# Tuning a nanobody against cellular retinoic acid-binding protein 1

The starting design is a 118-residue nanobody that sits against a helical stretch and neighboring loops of its target, cellular retinoic acid-binding protein 1 from Parachela.

Target: MADITGTYKLTSSEHFDDYLKAVGVNFILRKLATTVESATVEITKNGEEYTIKTTTAVKSAEIKFKLGEPFTEHTMDGRDVETTFTLEGNLLKQVQHDIKGGFDSFSDREFNGDELITTMRCKDAVAVRKYKKE

Starting design: QVQLVESGGGLVQAGGSLRLSCAASGSISSFDVVGWYRQAPGKERELVAAIIRLKGRTYYADSVKGRFTISRDNAKNTVYLQMNSLKPEDTAVYYCAAANFDDIESYWGQGTQVTVSS

Here is the predicted structure of the unmutated complex.
Amino acid sequence: MADITGTYKLTSSEHFDDYLKAVGVNFILRKLATTVESATVEITKNGEEYTIKTTTAVKSAEIKFKLGEPFTEHTMDGRDVETTFTLEGNLLKQVQHDIKGGFDSFSDREFNGDELITTMRCKDAVAVRKYKKE
Amino acid sequence: QVQLVESGGGLVQAGGSLRLSCAASGSISSFDVVGWYRQAPGKERELVAAIIRLKGRTYYADSVKGRFTISRDNAKNTVYLQMNSLKPEDTAVYYCAAANFDDIESYWGQGTQVTVSS
Repeated sequence: MADITGTYKLTSSEHFDDYLKAVGVNFILRKLATTVESATVEITKNGEEYTIKTTTAVKSAEIKFKLGEPFTEHTMDGRDVETTFTLEGNLLKQVQHDIKGGFDSFSDREFNGDELITTMRCKDAVAVRKYKKE
Repeated sequence: QVQLVESGGGLVQAGGSLRLSCAASGSISSFDVVGWYRQAPGKERELVAAIIRLKGRTYYADSVKGRFTISRDNAKNTVYLQMNSLKPEDTAVYYCAAANFDDIESYWGQGTQVTVSS
């Protein structure tokens, strides 16, 4: 399995407003997030437990998980979801199921050397956010 | 149930200054984000400036950075936008806005017109 640990900083973002709209983020917060495009993703591992800390201009969040084990996540966009992470080679897949049976959302993270490409999907929205490892 | 009311808009020559005020009917300090947005004819509403409650950080759109300053007075439940070195491109309706991260609700004022003549 690939070593995904490191610190990654956002370098480009495409269609993120579409994704935020699809997951129900209000206009005020969507436009703030897409105007102030700053994000740092820190990934660490201790034994079998991963930690992902995401810091943006407006908010930070930290999640801890083991691969294949569902957990309850309070998303940065404000939802409570059941989340499972799997790692397939260099692709970290995240599936989020609304605990009340609403819509699902997905984030796939591809780690290619110094580059992280995150594809975020919900309904018909597809956002692509690219990061550079520090 | 919070009402936001803007004032201070008007007509001003390019290079001039205006100060917008936004009075809130409730406590402005309780919102995660308070800010100013603007909408020019035929364009999407866009962020101008915001104050984030977390650590009191301020953010500005690139087009206004260095010219505009957002501030707030919690005792008066008021948010201000000081606009200096105004350009014709700043012509828009300016809206006061407030939101919380975990809330689907957003709160908007009625808007105040700013017109910058060349």

The binder's framework residues Tyr37, Leu47 and Trp108 cover the target's helical Phe27, Ile28, Leu32 and Thr35. Among the binding loops, CDR2 meets target Ala57 and Val58, while CDR3 reaches from target Asn26 to Lys59. Numbering is sequential along each chain, not an antibody scheme.

All structures here are modeled, so read every effect on binding as a prediction.

## L54Q/I104K

Binder Leu54 in CDR2 has no stable target contact, and Ile104 in CDR3 grazes target Asn26. Will L54Q/I104K let the binder engage the target more strongly?

Result: Yes, more strongly, the prediction says, and this becomes the working design. Gln54 brushes target Lys59, and Lys104 still grazes Asn26. These faint contacts do not explain the gain.

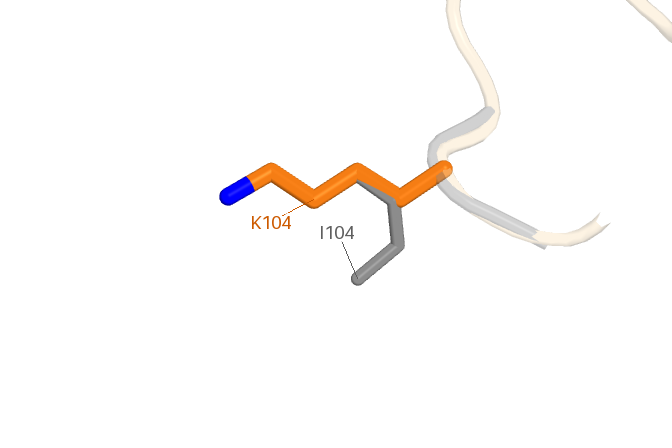
I104K, with the old side chain gray and the new one orange; target residues, blue in close-ups, are too distant to appear here. These views use one predicted model apiece and draw its polar contacts as dashes; the text follows the consensus of the predictions, so the two can differ.

## A97V/F101G

In the binder's CDR3, Ala97 rests on target Ile28, and Phe101 lies against target Leu29, Val58 and Lys59. Is A97V/F101G expected to enhance or reduce affinity?

Result: Expected to reduce it. Val97 still meets Ile28, but Gly101 only skims the target, and binder Tyr59 loses its hold on target Ala57. Removing the buried ring is the likely cost, though the mutations are not tested separately.

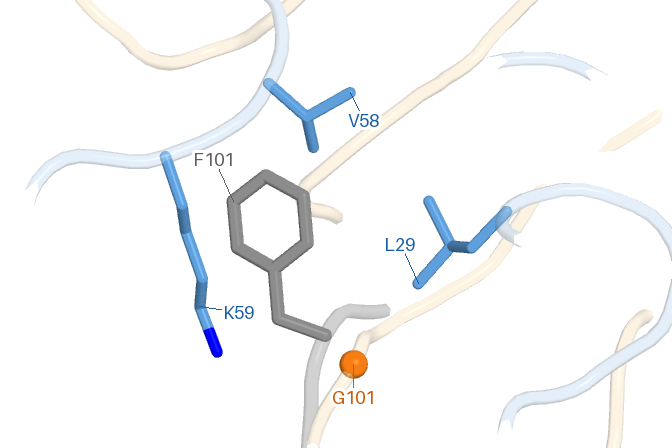
F101G beside target Leu29, Val58 and Lys59.

## K55E/A99G

Binder Lys55 in CDR2 hydrogen-bonds to the target's Thr56 backbone and leans on its Ala57 and Lys59. Ala99 in CDR3 touches target Ile28 and Leu29. Is the binder improved by K55E/A99G?

Result: It appears so in the model, and both mutations join the working design. Glu55 has no lasting contact and Gly99 only light ones, but binder Asp32 gains a salt bridge to target Lys59, and binder Gln54 takes over the Thr56 bond. Removing a positive charge near Lys59 may help, as may extra room against the helix.

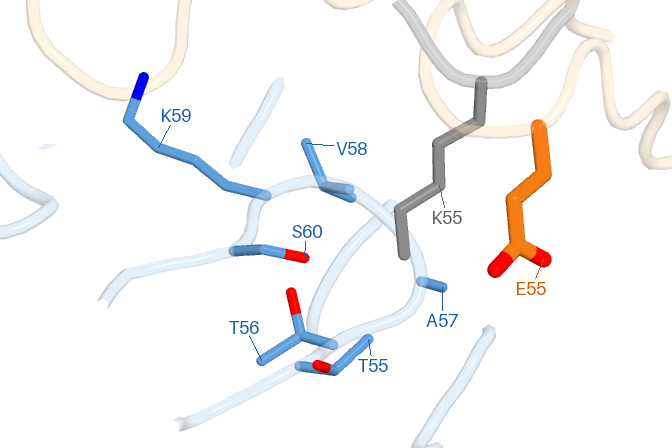
K55E beside target residues Thr55 through Ser60.

## D103Y/K104S

In CDR3, the backbone of binder Asp103 hydrogen-bonds to target Asn26, and Lys104 rests on target Gly24. With D103Y/K104S, is binding tightened or loosened?

Result: Greatly loosened, by the look of the model. Tyr103 loses the bond and merely brushes target Val25 and Asp77, while Ser104 makes no stable contact. Binder Asp32 also loses its salt bridge, suggesting that the disturbance spreads beyond CDR3.

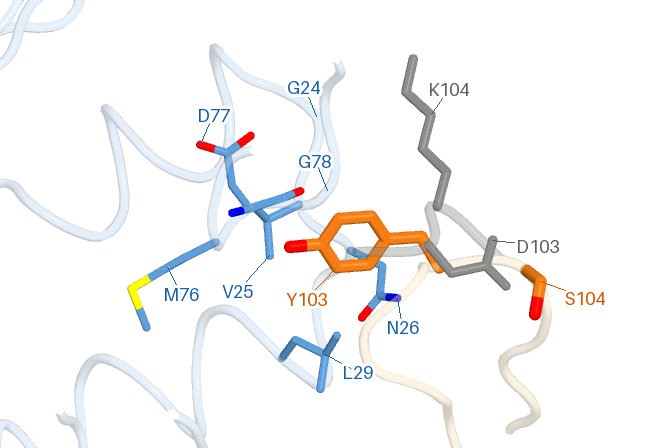
D103Y/K104S near target Gly24, Val25, Asn26 and Asp77.

## I52F/G99N

Binder Ile52 in CDR2 sits against target Leu32, and Gly99 lightly touches target Ile28 and Leu29. Can you tell whether I52F/G99N improves or worsens binding?

Result: It sharply worsens predicted binding. Phe52 meets target Val58 instead, Asn99 presses on Ile28 and Leu29, and binder Tyr37 loses its hydrogen bond to the Ile28 backbone. The added bulk may displace the binder along the helix.

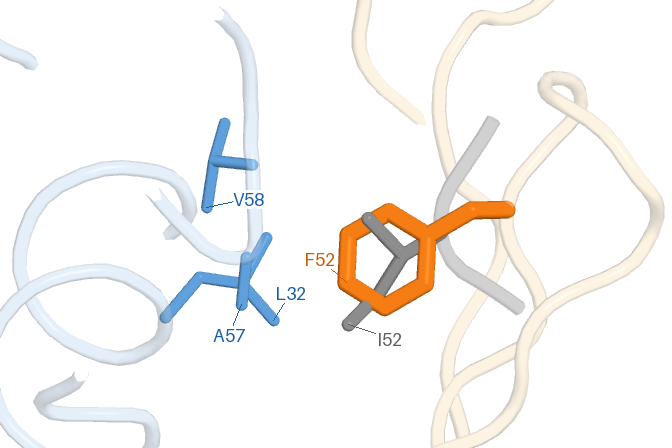
I52F among target Leu32, Ala57 and Val58.

## F101W

Binder Phe101 now nestles among target Val25, Leu29, Lys59, Met76 and Asp77. How would you rate F101W: helps, hurts or neutral?

Result: It hurts predicted binding. Trp101 picks up target Val58 but leaves Met76 and Asp77, and binder Asp32 parts from Lys59. The larger ring probably fits this site less well.

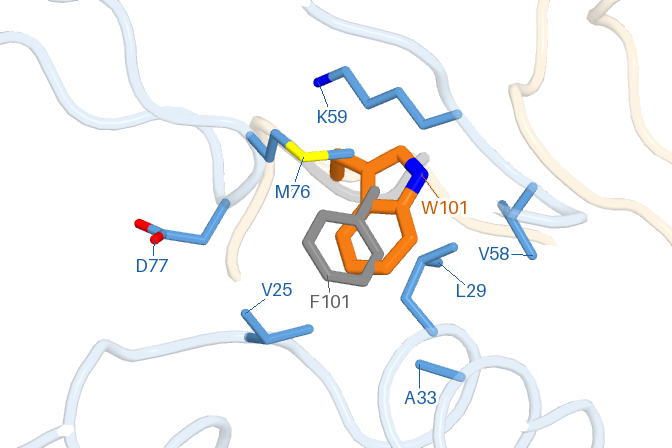
F101W among target Val25, Leu29, Val58, Lys59 and Met76.

## I52F/Y107W

Binder Ile52 contacts target Leu32, while Tyr107 in CDR3 just reaches target Ile28. Will I52F/Y107W make the binder engage more strongly?

Result: No, far less strongly, as computed. The model finds no reliable placement for the binder, so contacts offer no explanation. Both mutants with Phe52 fare badly, which casts suspicion on it without isolating it.

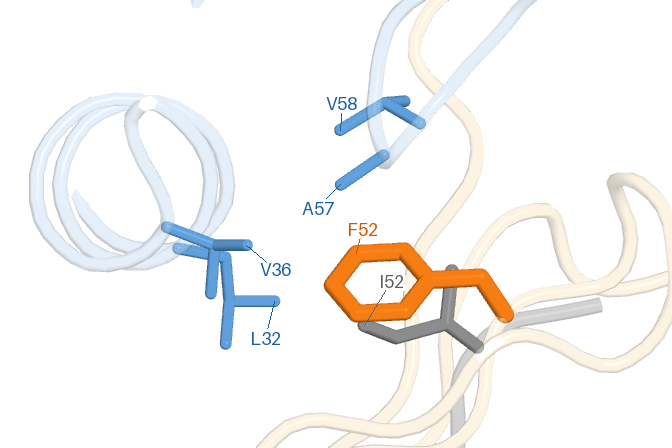
I52F with target Leu32, Val36, Ala57 and Val58.

## Q54V

Binder Gln54 hydrogen-bonds to the target's Thr56 backbone and to both backbone and side chain of its Ser60, while lying along Val58 and Lys59. Should Q54V be affinity-enhancing or affinity-reducing?

Result: Expected to be strongly reducing. Val54 makes no lasting contact, binder Asp32 loses its salt bridge, and binder Phe101 slips from target Val25 and Met76. Valine, short and branched near the backbone, probably cannot reach the target.

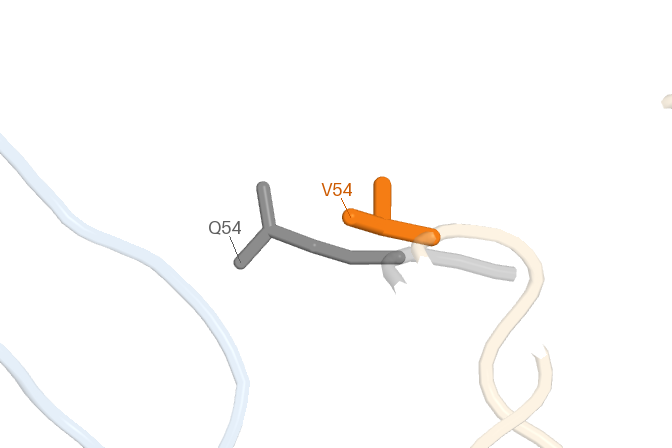
Q54V, with the old binder laid onto the new pose and no target residue near enough to draw.

## A50D/F101Y

Binder Ala50 in CDR2 has no regular target partner, while Phe101 spans target Val25, Leu29, Lys59, Met76 and Asp77. Does A50D/F101Y improve the binder?

Result: It appears not; predicted binding worsens greatly. Tyr101 hydrogen-bonds to the backbone of target Val58 but gives up Val25, Met76 and Asp77. Asp50 brings a charge up to the target's nonpolar Leu32, which could be costly. Either mutation may be responsible.

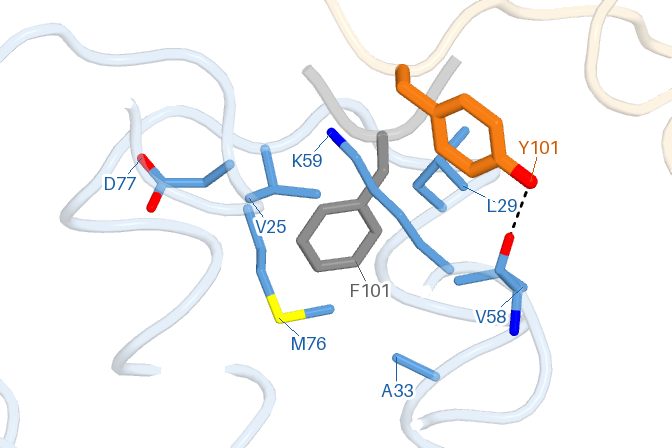
F101Y with target Val25, Leu29, Val58 and Met76.

## Q54H/F101W

Binder Gln54 bonds to target Thr56 and Ser60, and Phe101 reaches from target Leu29 to Met76 and Asp77. Does Q54H/F101W tighten or loosen binding?

Result: Loosened, according to the prediction. His54 keeps the Thr56 bond and one to Ser60, but Trp101 again misses Met76 and Asp77, and binder Asp32 loses its salt bridge. Tryptophan, unfavorable alone, may account for the decline.

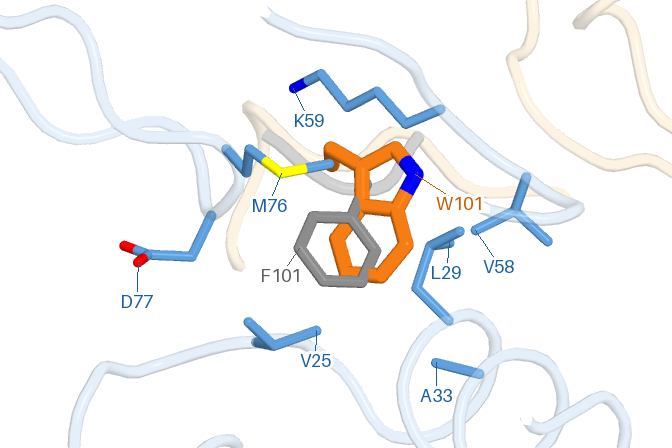
F101W near target Val25, Leu29, Ala33, Val58 and Lys59.

## V33A

Binder Val33 in CDR1 presses on Leu29 and Leu32 of the target helix. Would you say V33A improves or worsens binding?

Result: It improves predicted binding and enters the working design. Ala33 keeps the Leu29 contact, and binder Ala50 now meets Leu32. A smaller side chain plausibly lets the helix settle more snugly.

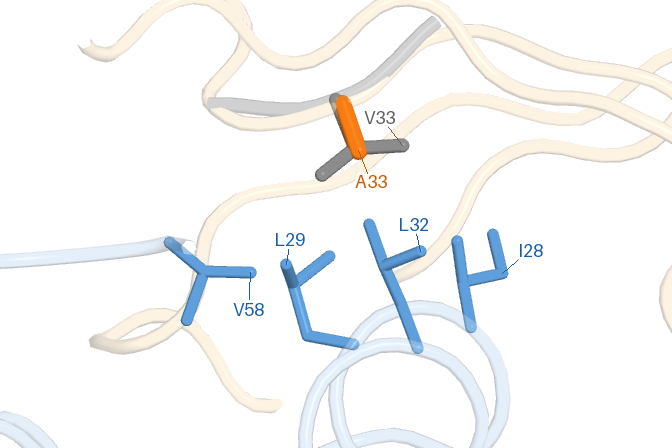
V33A facing target Ile28, Leu29, Leu32 and Val58.

## G99L/Y107V

Binder Gly99 skims target Ile28 and Leu29, and Tyr107 grazes that same Ile28. Does G99L/Y107V help, hurt or make no difference?

Result: It hurts badly in the model. Leu99 lies against Ile28 and Val107 has no stable contact, while binder Ala33, Tyr37 and Ala97 each lose a contact with the helix. Leucine may act as a wedge, as asparagine may at this position.

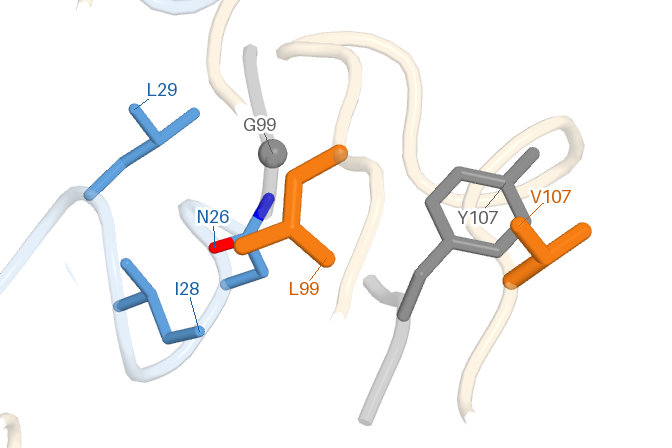
G99L/Y107V beside target Asn26, Ile28 and Leu29.

## D102T

Binder Asp102 in CDR3 lies against target Lys59 and forms a salt bridge with it. Will D102T let the binder hold on more strongly?

Result: No, the predicted hold is much weaker. Thr102 only brushes target Gly78, and binder Asp32 loses its own bridge to Lys59. The negative charge at 102 seems to help keep that lysine between the binder's aspartates.

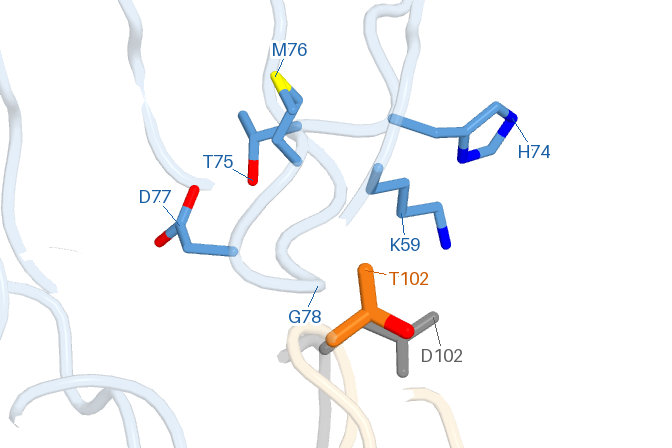
D102T near target Lys59, His74 and Gly78.

## Q54L

Binder Gln54 bonds to target Thr56 and Ser60 and rests on target Val58 and Lys59. Is Q54L, a return to the starting residue, expected to enhance or reduce affinity?

Result: Expected to do neither, so the working design keeps glutamine. Leu54 loses the hydrogen bonds but still covers Val58 and Lys59. Set beside valine's result, this suggests that reach and shape matter more here than hydrogen bonding.

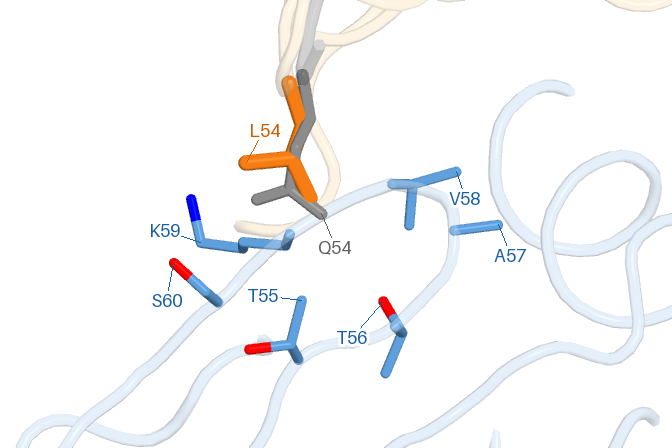
Q54L alongside target Thr56, Val58, Lys59 and Ser60.

## Q54E/D103T

Binder Gln54 lies along the target from Thr56 to Ser60, and the Asp103 backbone bonds to target Asn26. Is the binder improved by Q54E/D103T?

Result: It appears not; computed binding is far worse. Glu54 keeps the Ser60 bonds but loses Thr56 and Val58, and Thr103 drops out of steady contact. Binder Asn100 also loses its bond to Asn26. Asp103 may support the shape of CDR3, although neither of its replacements is tested alone.

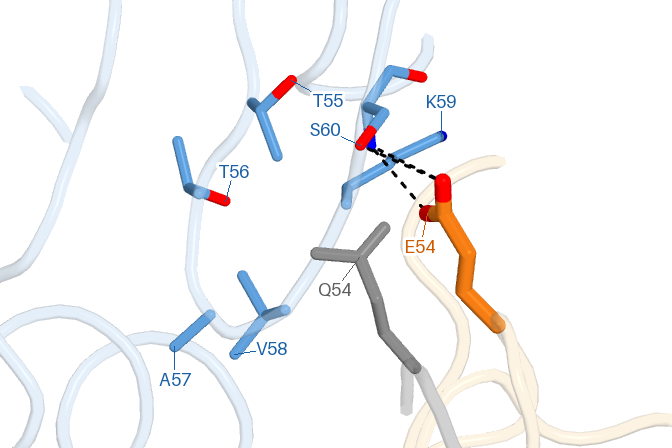
Q54E next to target Thr56, Val58, Lys59 and Ser60.

## A50S/Y59L

In the binder's CDR2, Ala50 touches target Leu32, and Tyr59 covers target Leu32, Thr35 and Val36. With A50S/Y59L, is binding tighter or looser?

Result: Much looser, the model suggests. Ser50 still meets Leu32, but Leu59 contacts only target Val36 and Ala57, and binder Ile52 leaves Leu32. Losing the broad ring, adding a polar group, or both may weaken the cover over the helix.

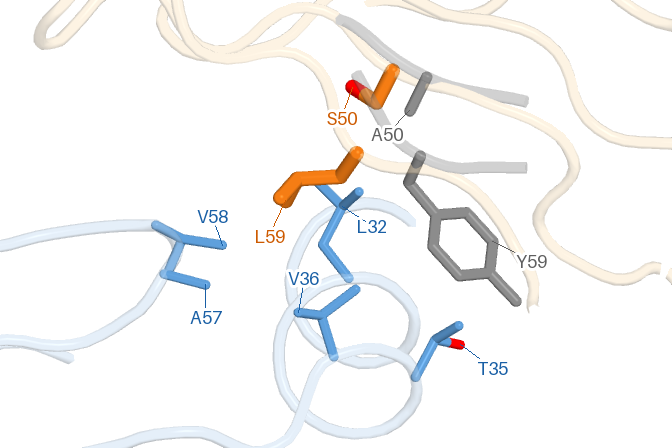
A50S/Y59L with target Leu32, Thr35, Val36 and Ala57.

## A33W/N100G

Binder Ala33 rests on target Leu29, and the backbone of Asn100 in CDR3 bonds to target Asn26. Can you tell whether A33W/N100G improves or worsens binding?

Result: It severely worsens predicted binding, leaving no trustworthy pose to inspect. Tryptophan may crowd a spot where alanine outperforms valine, and glycine may make CDR3 too flexible.

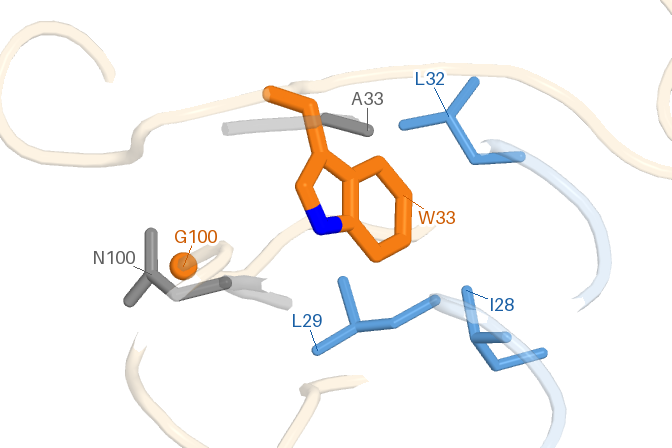
A33W/N100G near target Ile28, Leu29 and Leu32.

## What this target wants from a binder

The best design carries V33A/L54Q/K55E/A99G/I104K. It is predicted to bind far better than the starting design, and its interface is modeled with confidence.

Final design: QVQLVESGGGLVQAGGSLRLSCAASGSISSFDAVGWYRQAPGKERELVAAIIRQEGRTYYADSVKGRFTISRDNAKNTVYLQMNSLKPEDTAVYYCAAGNFDDKESYWGQGTQVTVSS

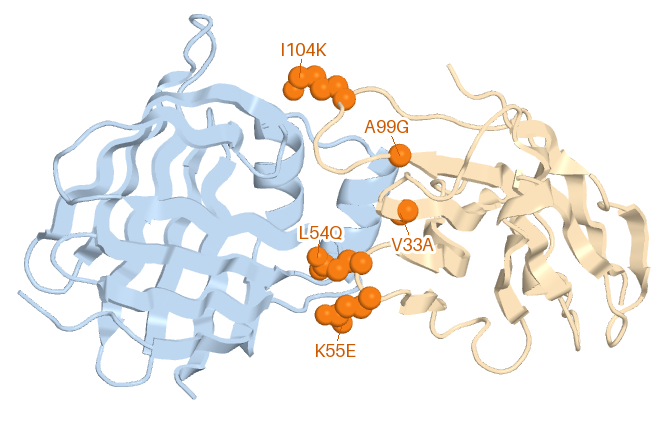
The final complex, with the target pale blue, the binder pale orange and side chains that differ from the start as orange spheres.

The predictions favor a close, largely nonpolar cover over the target helix. Binder Tyr37 and Trp108 hold target Phe27 and Ile28, while binder Leu47, Ala50, Ile52 and Tyr59 surround target Leu32. Small residues suit the positions facing target Leu29: alanine at binder position 33 and, on the weaker evidence of paired mutations, glycine at 99.

Around target Lys59, they favor acidic partners at binder positions 32 and 102. The Asp32 salt bridge appears with K55E/A99G and is missing from many poorer mutants. Position 54 seems to need a side chain that reaches target Val58 and Lys59, with glutamine and leucine serving about equally.

In CDR3, they favor Phe101, which spans the target from Leu20, Val25 and Leu29 to Val58, Lys59, Met76 and Asp77. They also favor keeping binder Asn100 and Asp103, whose backbones bond to target Asn26.

The clearest choices to avoid, each predicted to harm binding alone, are valine at binder position 54, tryptophan at 101 and threonine at 102. Paired mutations also argue against added bulk at 33, 52 or 99, polar residues at 50, leucine at 59, and glycine or tyrosine at 101.